The target is a formylmethanofuran dehydrogenase subunit E domain-containing protein from Methanosarcinaceae: MVTEISLNTICGHTTKVIATKEGKNTRIHIDTTCEKLKKWGTDFDMEMKDLMGGSETVLAQKTDKAPLTPTCFVPTTVMNACWLENGMISKNLAREMGKMEIIFDKLE

The starting antibody Fv, with heavy (H:) and light (L:) chains each numbered sequentially: VH: QVQLVQSGAEVKKPGASVKVSCKAFGYTFTNYQIHWVRQAPGQGLEWVGWIDPKSGKTNYAQKFQGRVTMTRDTSISTAYMELSRLRSDDTAVYYCARFDLLTDSFDIWGQGTMVTVSS VL: DIQMTQSPSSVSASVGDRVTIACRASESISDPVNWYQQRPGKAPQLLIYAAIILQSGVPSRFSGSGSGTDFTLTINSLQPEDFATYYCQQYSNGVSTFGGGTKLEIK

Structure prediction before any mutation:
């Protein structure tokens, strides 16, 4: 079983997050052209405690050691991929909608 | 405060129909499906069906197909369930519940409406 | 339709006990499984969603686990208000299915 999510963001890099459930853990692989993400780390495990959020998650710890641009979607994308892979978000809804997006409604 | 408020208890004779209402408060009514779940005295929860208030689309459990009709009035944020050709084994508490499509969960429940079918 | 089988159908326990309630699906589930608590005479309330996440306001003595076909709800150090009936639930192909319920009674 595997969950793959591609990012189409304004930063111009190509990034794909791949989550695979392996026992109690979820293996994350990130295929990216972004050098900041390569330093942040593209291969790591998420434990169930990491899926709960908060400052002690593996994602928070990685960001402390190698900061990303604060507006980067990759940490949130990893969380969504893990939740989908672990059956915590409805795949039927995800398939029907096809995407999540930020819409810039008004900029003055 | 998010809540669902249902109409009052009903006593019906076999062969009649009942229509239960479910009014939504504190959230955007059209963003969530409304599901109906019943519970006969001393029994477990039995799913009846759902309505999508935005489109009006419905889906009913096979057991109720042909006897149940679910409708809504978006102008008053209210869902309805009508069950026809009542029989004594339709005696139950009928709940409406808000369905979160993201997690497939019933996160808000109405207080329930007792429907008693007796001759 | 996926059938959800709960065990035990009832359990008798004392305040302070640890109780585990099981829910088994008729086929493997890769979508959310949720748990509800129903106190006597009251509507059900969402207790745990996505197998493991506590709903807001639910005490930490409750926990959920499981994947595939086997899901569990655990209550550590039972309190008087925990004596209720517990239901698991899933949704697939437009149909929601509840387990048969587990009634937790005071010994």
């Amino acid at each position: 079983m595997v969950t793959e999510i591609s990012l189409n963001t304004i930063c111009g890099h190509t990034t794909k997050v791949i989550a695979t459930k392996e026992g109690k853990n979820t293996r994350i692989h990130i295929d990216t052209t972004c050098e900041k993400l390569k330093k942040w780390g593209t291969d790591f495990d998420m434990e169930m405690k990491d899926l709960m959020g908060g400052s002690e998650t593996v994602l928070a710890q990685k960001t402390d050691k190698a900061p990303l641009t604060p507006t980067c979607f990759v940490p949130t994308t990893v969380m969504n991929a893990c939740w989908l892979e672990n059956g915590m978000i409805s795949k039927n809804l995800a398939r029907e909608m096809g995407k999540m997006e930020i819409i810039f409604d008004k900029l003055e | 405060q998010v809540q669902l408020v249902q109409s009052g208890a009903e006593v019906k004779k076999p062969g009649a129909s009942v229509k239960v209402s479910c009014k939504a408060f504190g959230y955007t009514f059209t963003n969530y499906q409304i599901h109906w779940v019943r519970q006969a005295p001393g029994q477990g929860l039995e799913w009846v069906g759902w309505i999508d208030p935005k489109s009006g689309k419905t889906n009913y459990a096979q057991k109720f197909q042909g006897r149940v009709t679910m409708t809504r009035d978006t102008s008053i944020s209210t869902a309805y369930m009508e069950l026809s050709r009542l029989r004594s084994d339709d005696t139950a508490v009928y709940y409406c519940a808000r369905f979160d499509l993201l997690t497939d969960s019933f996160d808000i429940w109405g207080q329930g409406t007792m429907v008693t079918v007796s001759s | 339709d996926i059938q959800m089988t709960q065990s035990p159908s009832s359990v008798s326990a004392s305040v302070g006990d640890r109780v585990t309630i099981a829910c088994r699906a008729s086929e493997s589930i890769s979508d959310p499984v949720n748990w509800y608590q129903q106190r006597p005479g009251k509507a059900p309330q969402l207790l745990i969603y996505a197998a493991i996440i506590l709903q807001s306001g639910v005490p930490s003595r409750f926990s959920g686990s499981g994947s595939g076909t086997d899901f569990t709800l655990t209550i550590n150090s039972l309190q008087p208000e925990d004596f209720a009936t517990y239901y698991c639930q899933q949704y697939s192909n437009g149909v929601s299915t509840f387990g048969g319920g587990t009634k937790l009674e005071i010994k």

All structures here are computed, so every effect on binding is a prediction rather than a measurement.

The first candidate carries L:Ser92Gln in CDR-L3, where the serine has no steady contact with the target. The edit leaves predicted binding about as it is. Glutamine only grazes target Asn92, probably too lightly to matter, and the starting design remains the current lead.

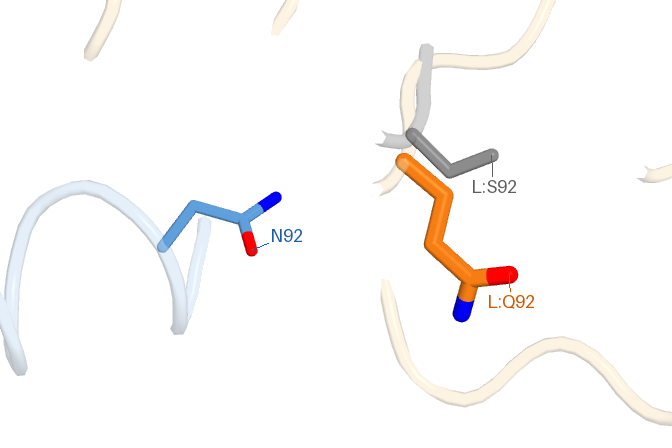
L:Ser92Gln beside target Asn92, with the old side chain gray, the new one orange and the target blue. Here and below, any dashes link polar atoms that lie close in one sampled model; the description keeps to bonds found in a majority of the models.

H:Leu101Arg changes a CDR-H3 leucine that rests against target Leu93. As a result, predicted affinity rises sharply, and this becomes the current lead. Arginine keeps the Leu93 contact and adds a salt bridge to target Glu96. Its long aliphatic stem likely stands in for leucine while the charged tip gains a partner, outweighing a few contacts lost elsewhere, including the hydrogen bond from H:Asp104 to target Ser90.

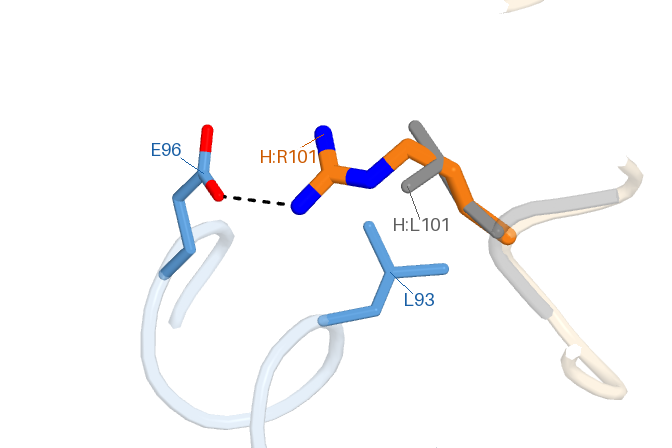
H:Leu101Arg with target Leu93 and Glu96.

The next candidate pairs L:Ile53Phe with L:Asn93Gly. The CDR-L2 isoleucine lies against target Met52, Trp83 and Met88, while the CDR-L3 asparagine brushes target Asn92. Modelled binding is down against the current lead, so neither edit is kept. Both new residues keep the same neighbours, but L:Ile52 loses target Met48 even as some other contacts return. A rigid ring may fit this patch poorly, or glycine may loosen its loop; the two effects cannot be separated.

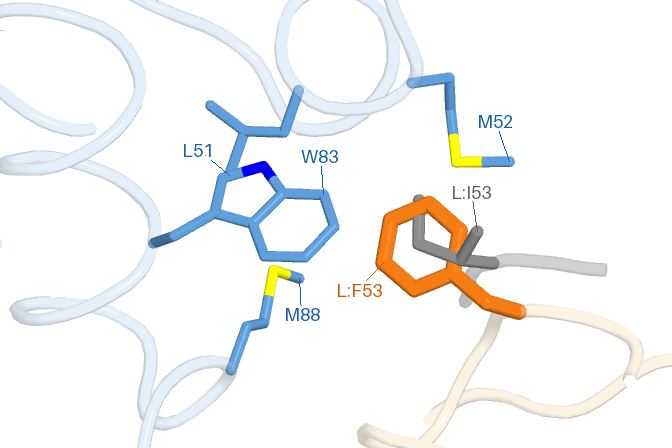
L:Ile53Phe with target Leu51, Met52, Trp83 and Met88.

L:Ser30Tyr replaces a CDR-L1 serine whose backbone hydrogen-bonds to target Lys91. It leaves the predicted hold on the target much as it was and is not retained. Tyrosine preserves the bond, as expected for a main-chain interaction, and its added contact with target Met1 seems to be worth little.

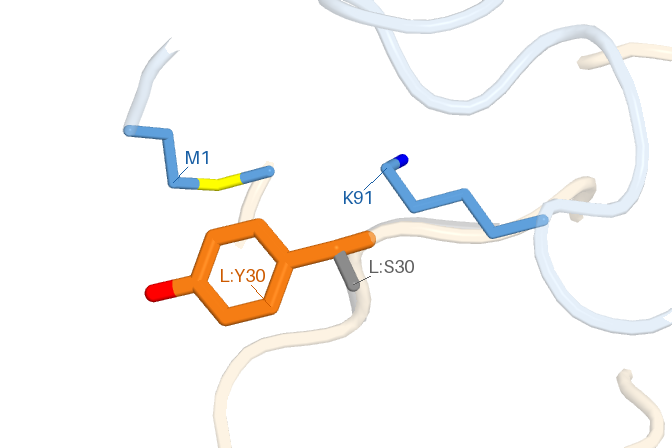
L:Ser30Tyr with target Met1 and Lys91.

L:Ser30Asp and L:Ile53Met together change the serine bonded to target Lys91 and the isoleucine on target Met52, Trp83 and Met88. Carrying both, the binder is expected to attach more firmly, and they join H:Arg101 in the current lead. Both positions keep their partners, so the contacts do not explain the gain. Flexible methionine may settle better into the hydrophobic patch, or aspartate may benefit from the nearby lysine's charge, but neither can take the credit alone.

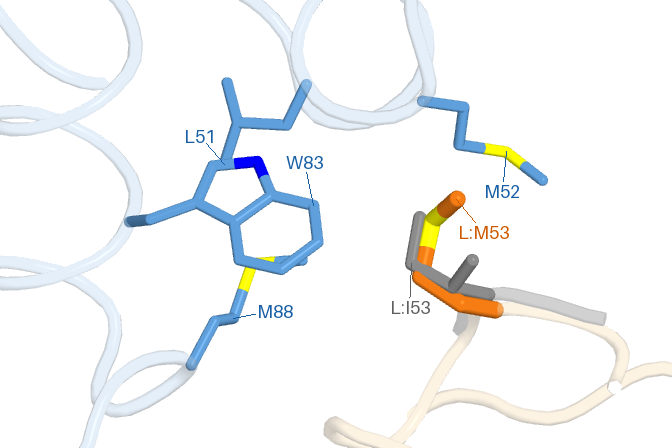
L:Ile53Met with target Leu51, Met52, Trp83 and Met88.

L:Ala51Ile enlarges a CDR-L2 residue that makes no steady target contact. Once it is introduced, the modelled interaction strengthens, and the edit is carried forward. Isoleucine lightly touches target Asn86, Gly87 and Met88, and neighbouring L:Ala50 now meets target Trp83. The β-branched side chain may help by seating the loop as much as through its own contacts.

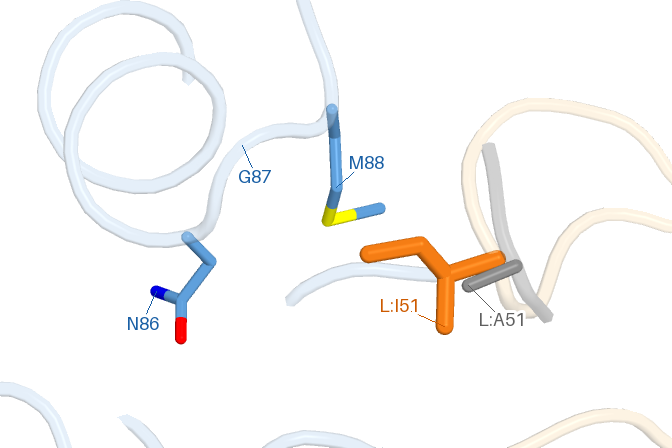
L:Ala51Ile with target Asn86, Gly87 and Met88.

L:Ala50Ile makes the same substitution next door, where alanine sits against target Trp83 and Met88. This edit greatly weakens predicted binding and is dropped. Isoleucine touches the same two residues, but contacts shift across the interface: H:Leu102 loses target Ile89, L:Pro32 loses target Met88 and L:Ile52 loses target Met52. The extra bulk probably wedges the surfaces out of register, and new hydrogen bonds from H:Asp104 do not compensate.

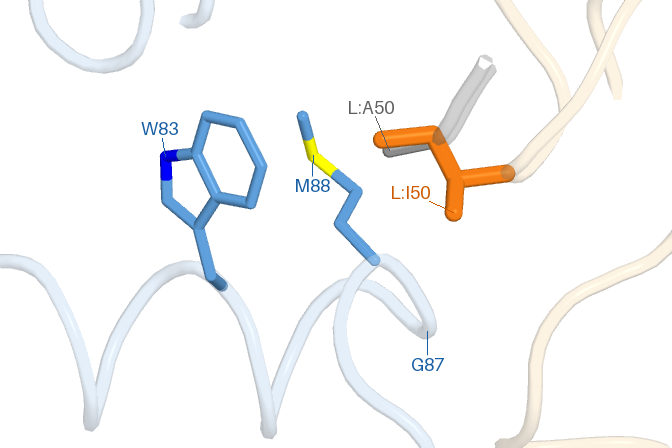
L:Ala50Ile with target Trp83, Gly87 and Met88.

H:Asp104Leu comes with L:Ile51Leu. The CDR-H3 aspartate now only skims target Ser90, as the isoleucine does target Asn86, Gly87 and Met88. Predicted affinity falls as a result, and the current lead stands. H:Leu104 presses against target Ser90 and L:Leu51 keeps the light contacts, but H:Arg101 loses its salt bridge and H:Leu102 comes off target Leu93. That disturbance of CDR-H3 is a plausible cause, though either edit could be responsible.

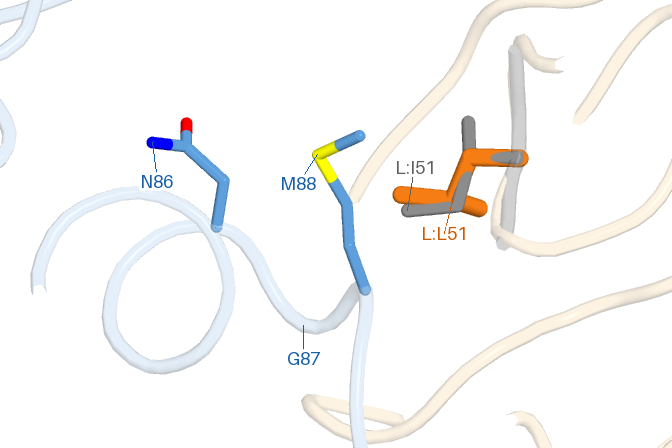
L:Ile51Leu with target Asn86, Gly87 and Met88.

L:Asp31Asn removes the charge from a CDR-L1 side chain that hydrogen-bonds to the backbone of target Lys91. Computed binding is about flat against the current lead, which keeps its aspartate. Asparagine makes the same bond, suggesting that a short hydrogen-bonding group matters more here than the charge.

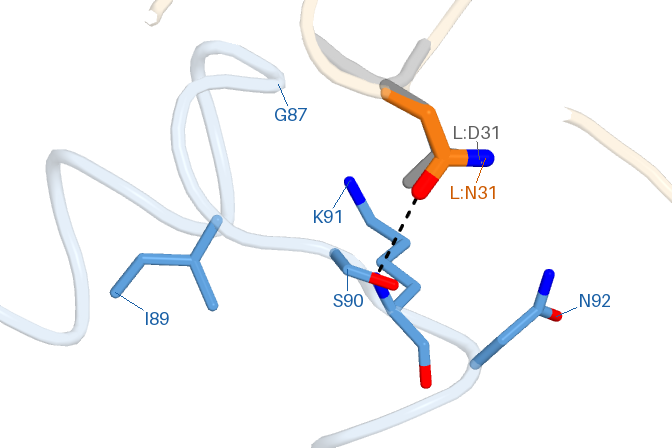
L:Asp31Asn with target Gly87 and Ile89 through Asn92.

L:Asp31Lys instead reverses the charge of this partner of target Lys91. It leaves the predicted hold looser and is set aside. The hydrogen bond is gone, and lysine merely grazes target Gly87 and Asn92. Unlike aspartate or asparagine, its side chain cannot accept a bond from a backbone amide, which likely explains the difference.

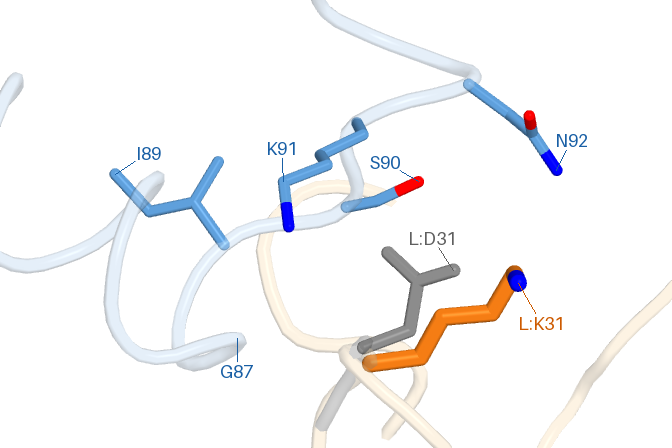
L:Asp31Lys with target Gly87 and Ile89 through Asn92.

L:Met53Trp replaces the methionine lying on target Met52, Trp83 and Met88. With this edit, the binder is expected to attach far less firmly, so methionine stays. Tryptophan keeps target Met52 and Trp83 but trades Met88 for Leu51, while L:Ala50 loses target Trp83. The indole seems too large to sit where methionine does, consistent with the earlier phenylalanine candidate.

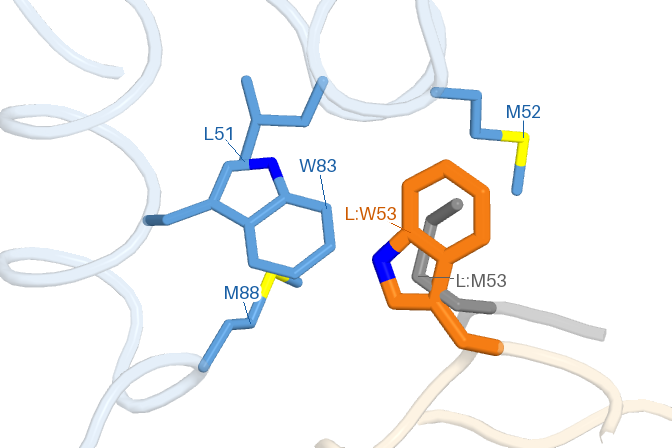
L:Met53Trp with target Leu51, Met52, Trp83 and Met88.

L:Ile51Asp puts a charge where isoleucine brushes target Asn86, Gly87 and Met88. Once it is in place, the modelled interaction weakens, and the current lead keeps isoleucine. Aspartate makes the same faint contacts, but L:Met53 slips off target Met88. This fits the idea that the position supports its neighbours' packing, and partly desolvating a carboxylate may add to the cost.

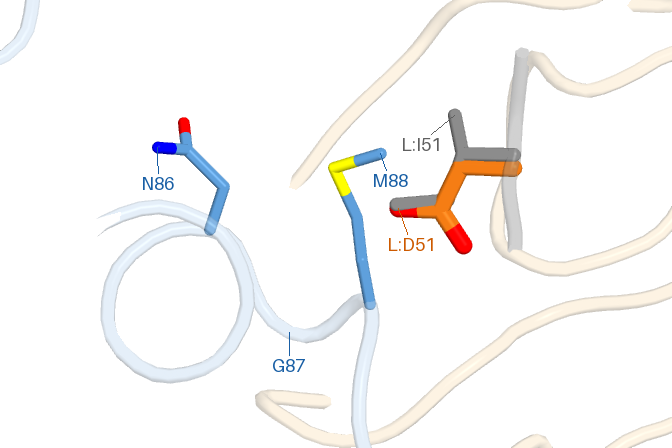
L:Ile51Asp with target Asn86, Gly87 and Met88.

L:Ile52Leu moves the branch point of a CDR-L2 side chain that touches target Met48, Met52 and Met88. The edit leaves predicted binding essentially unchanged and is not adopted. Leucine holds target Met52 and Met88 but loses Met48, and L:Ala50 loses target Trp83. Apparently neither contact is indispensable, and either aliphatic shape serves.

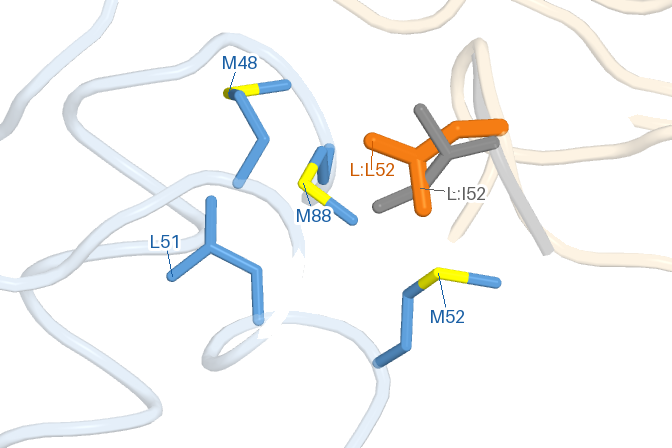
L:Ile52Leu with target Met48, Leu51, Met52 and Met88.

L:Tyr49Phe takes the hydroxyl off a framework tyrosine that just reaches target Trp83. Predicted affinity is neither appreciably gained nor lost, so tyrosine remains. Phenylalanine makes the same glancing contact, which suggests that the hydroxyl contributes little.

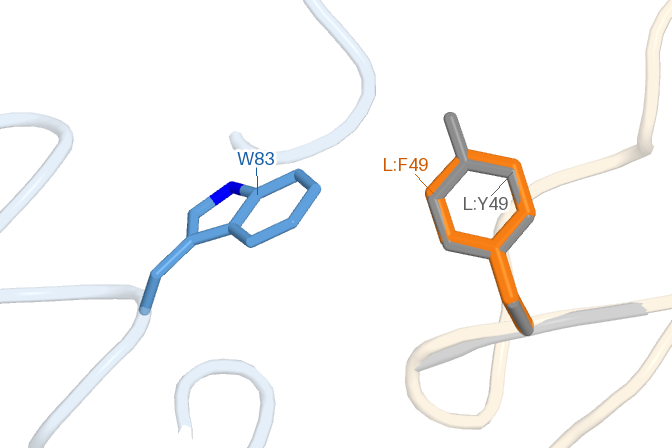
L:Tyr49Phe with target Trp83.

L:Pro32Val is combined with L:Met53Gln. The CDR-L1 proline lies along target Gly87, Met88 and Ile89, and the methionine covers target Met52, Trp83 and Met88. Predicted binding is far down against the current lead, and both edits are dropped. The binder can no longer be placed reliably on the target, so there are no new contacts to read. Losing proline's rigidity or putting an amide on a hydrophobic patch could each contribute.

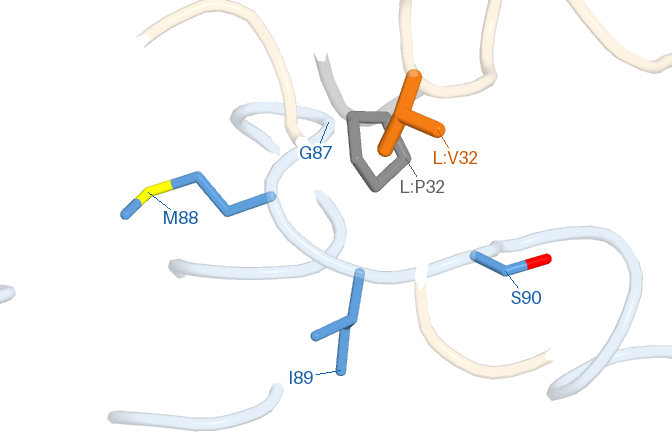
L:Pro32Val with target Gly87, Met88, Ile89 and Ser90.

The best design of the series carries H:Leu101Arg, L:Ser30Asp, L:Ala51Ile and L:Ile53Met. Its interface is modelled with confidence, and it is predicted to bind far better than the start.

Its sequence: VH: QVQLVQSGAEVKKPGASVKVSCKAFGYTFTNYQIHWVRQAPGQGLEWVGWIDPKSGKTNYAQKFQGRVTMTRDTSISTAYMELSRLRSDDTAVYYCARFDRLTDSFDIWGQGTMVTVSS VL: DIQMTQSPSSVSASVGDRVTIACRASESIDDPVNWYQQRPGKAPQLLIYAIIMLQSGVPSRFSGSGSGTDFTLTINSLQPEDFATYYCQQYSNGVSTFGGGTKLEIK

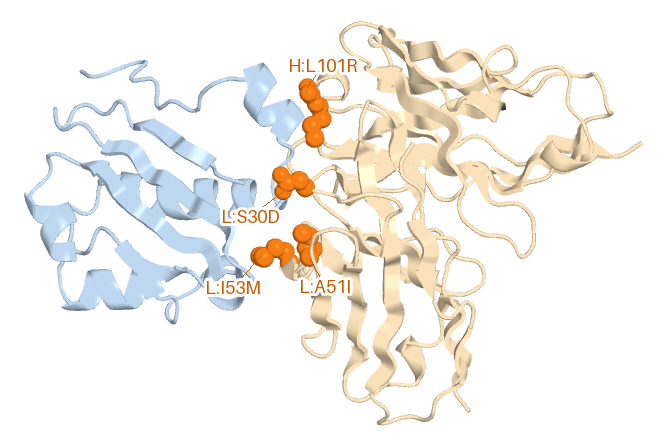
The final complex, with the target pale blue, the binder pale orange and the side chains that differ from the start as orange spheres.

The predictions favor a binder that combines close hydrophobic packing around target Met52, Trp83 and Met88 with a few polar anchors between target Ser90 and Glu96. In CDR-H3, they favor H:Arg101, which lies on target Leu93 while pairing with Glu96. Its neighbour H:Leu102, never varied, contacts target Ile89 and Leu93 and bonds backbone to backbone with Ser90. In CDR-L1, L:31 needs a short hydrogen-bond acceptor, aspartate or asparagine, for the backbone of target Lys91. L:Pro32 lines the target loop, while L:30 bonds through its main chain and tolerates quite different side chains.

In CDR-L2, the preferred pattern is a small alanine at L:50, isoleucine at L:51, isoleucine or leucine at L:52, and a flexible methionine at L:53, though methionine's advantage is seen only together with L:Asp30. The predictions argue against bulk at L:50, aspartate at L:51, a large aromatic ring at L:53 and lysine at L:31. The lone edits at the rim, at L:49 and L:92, make little predicted difference.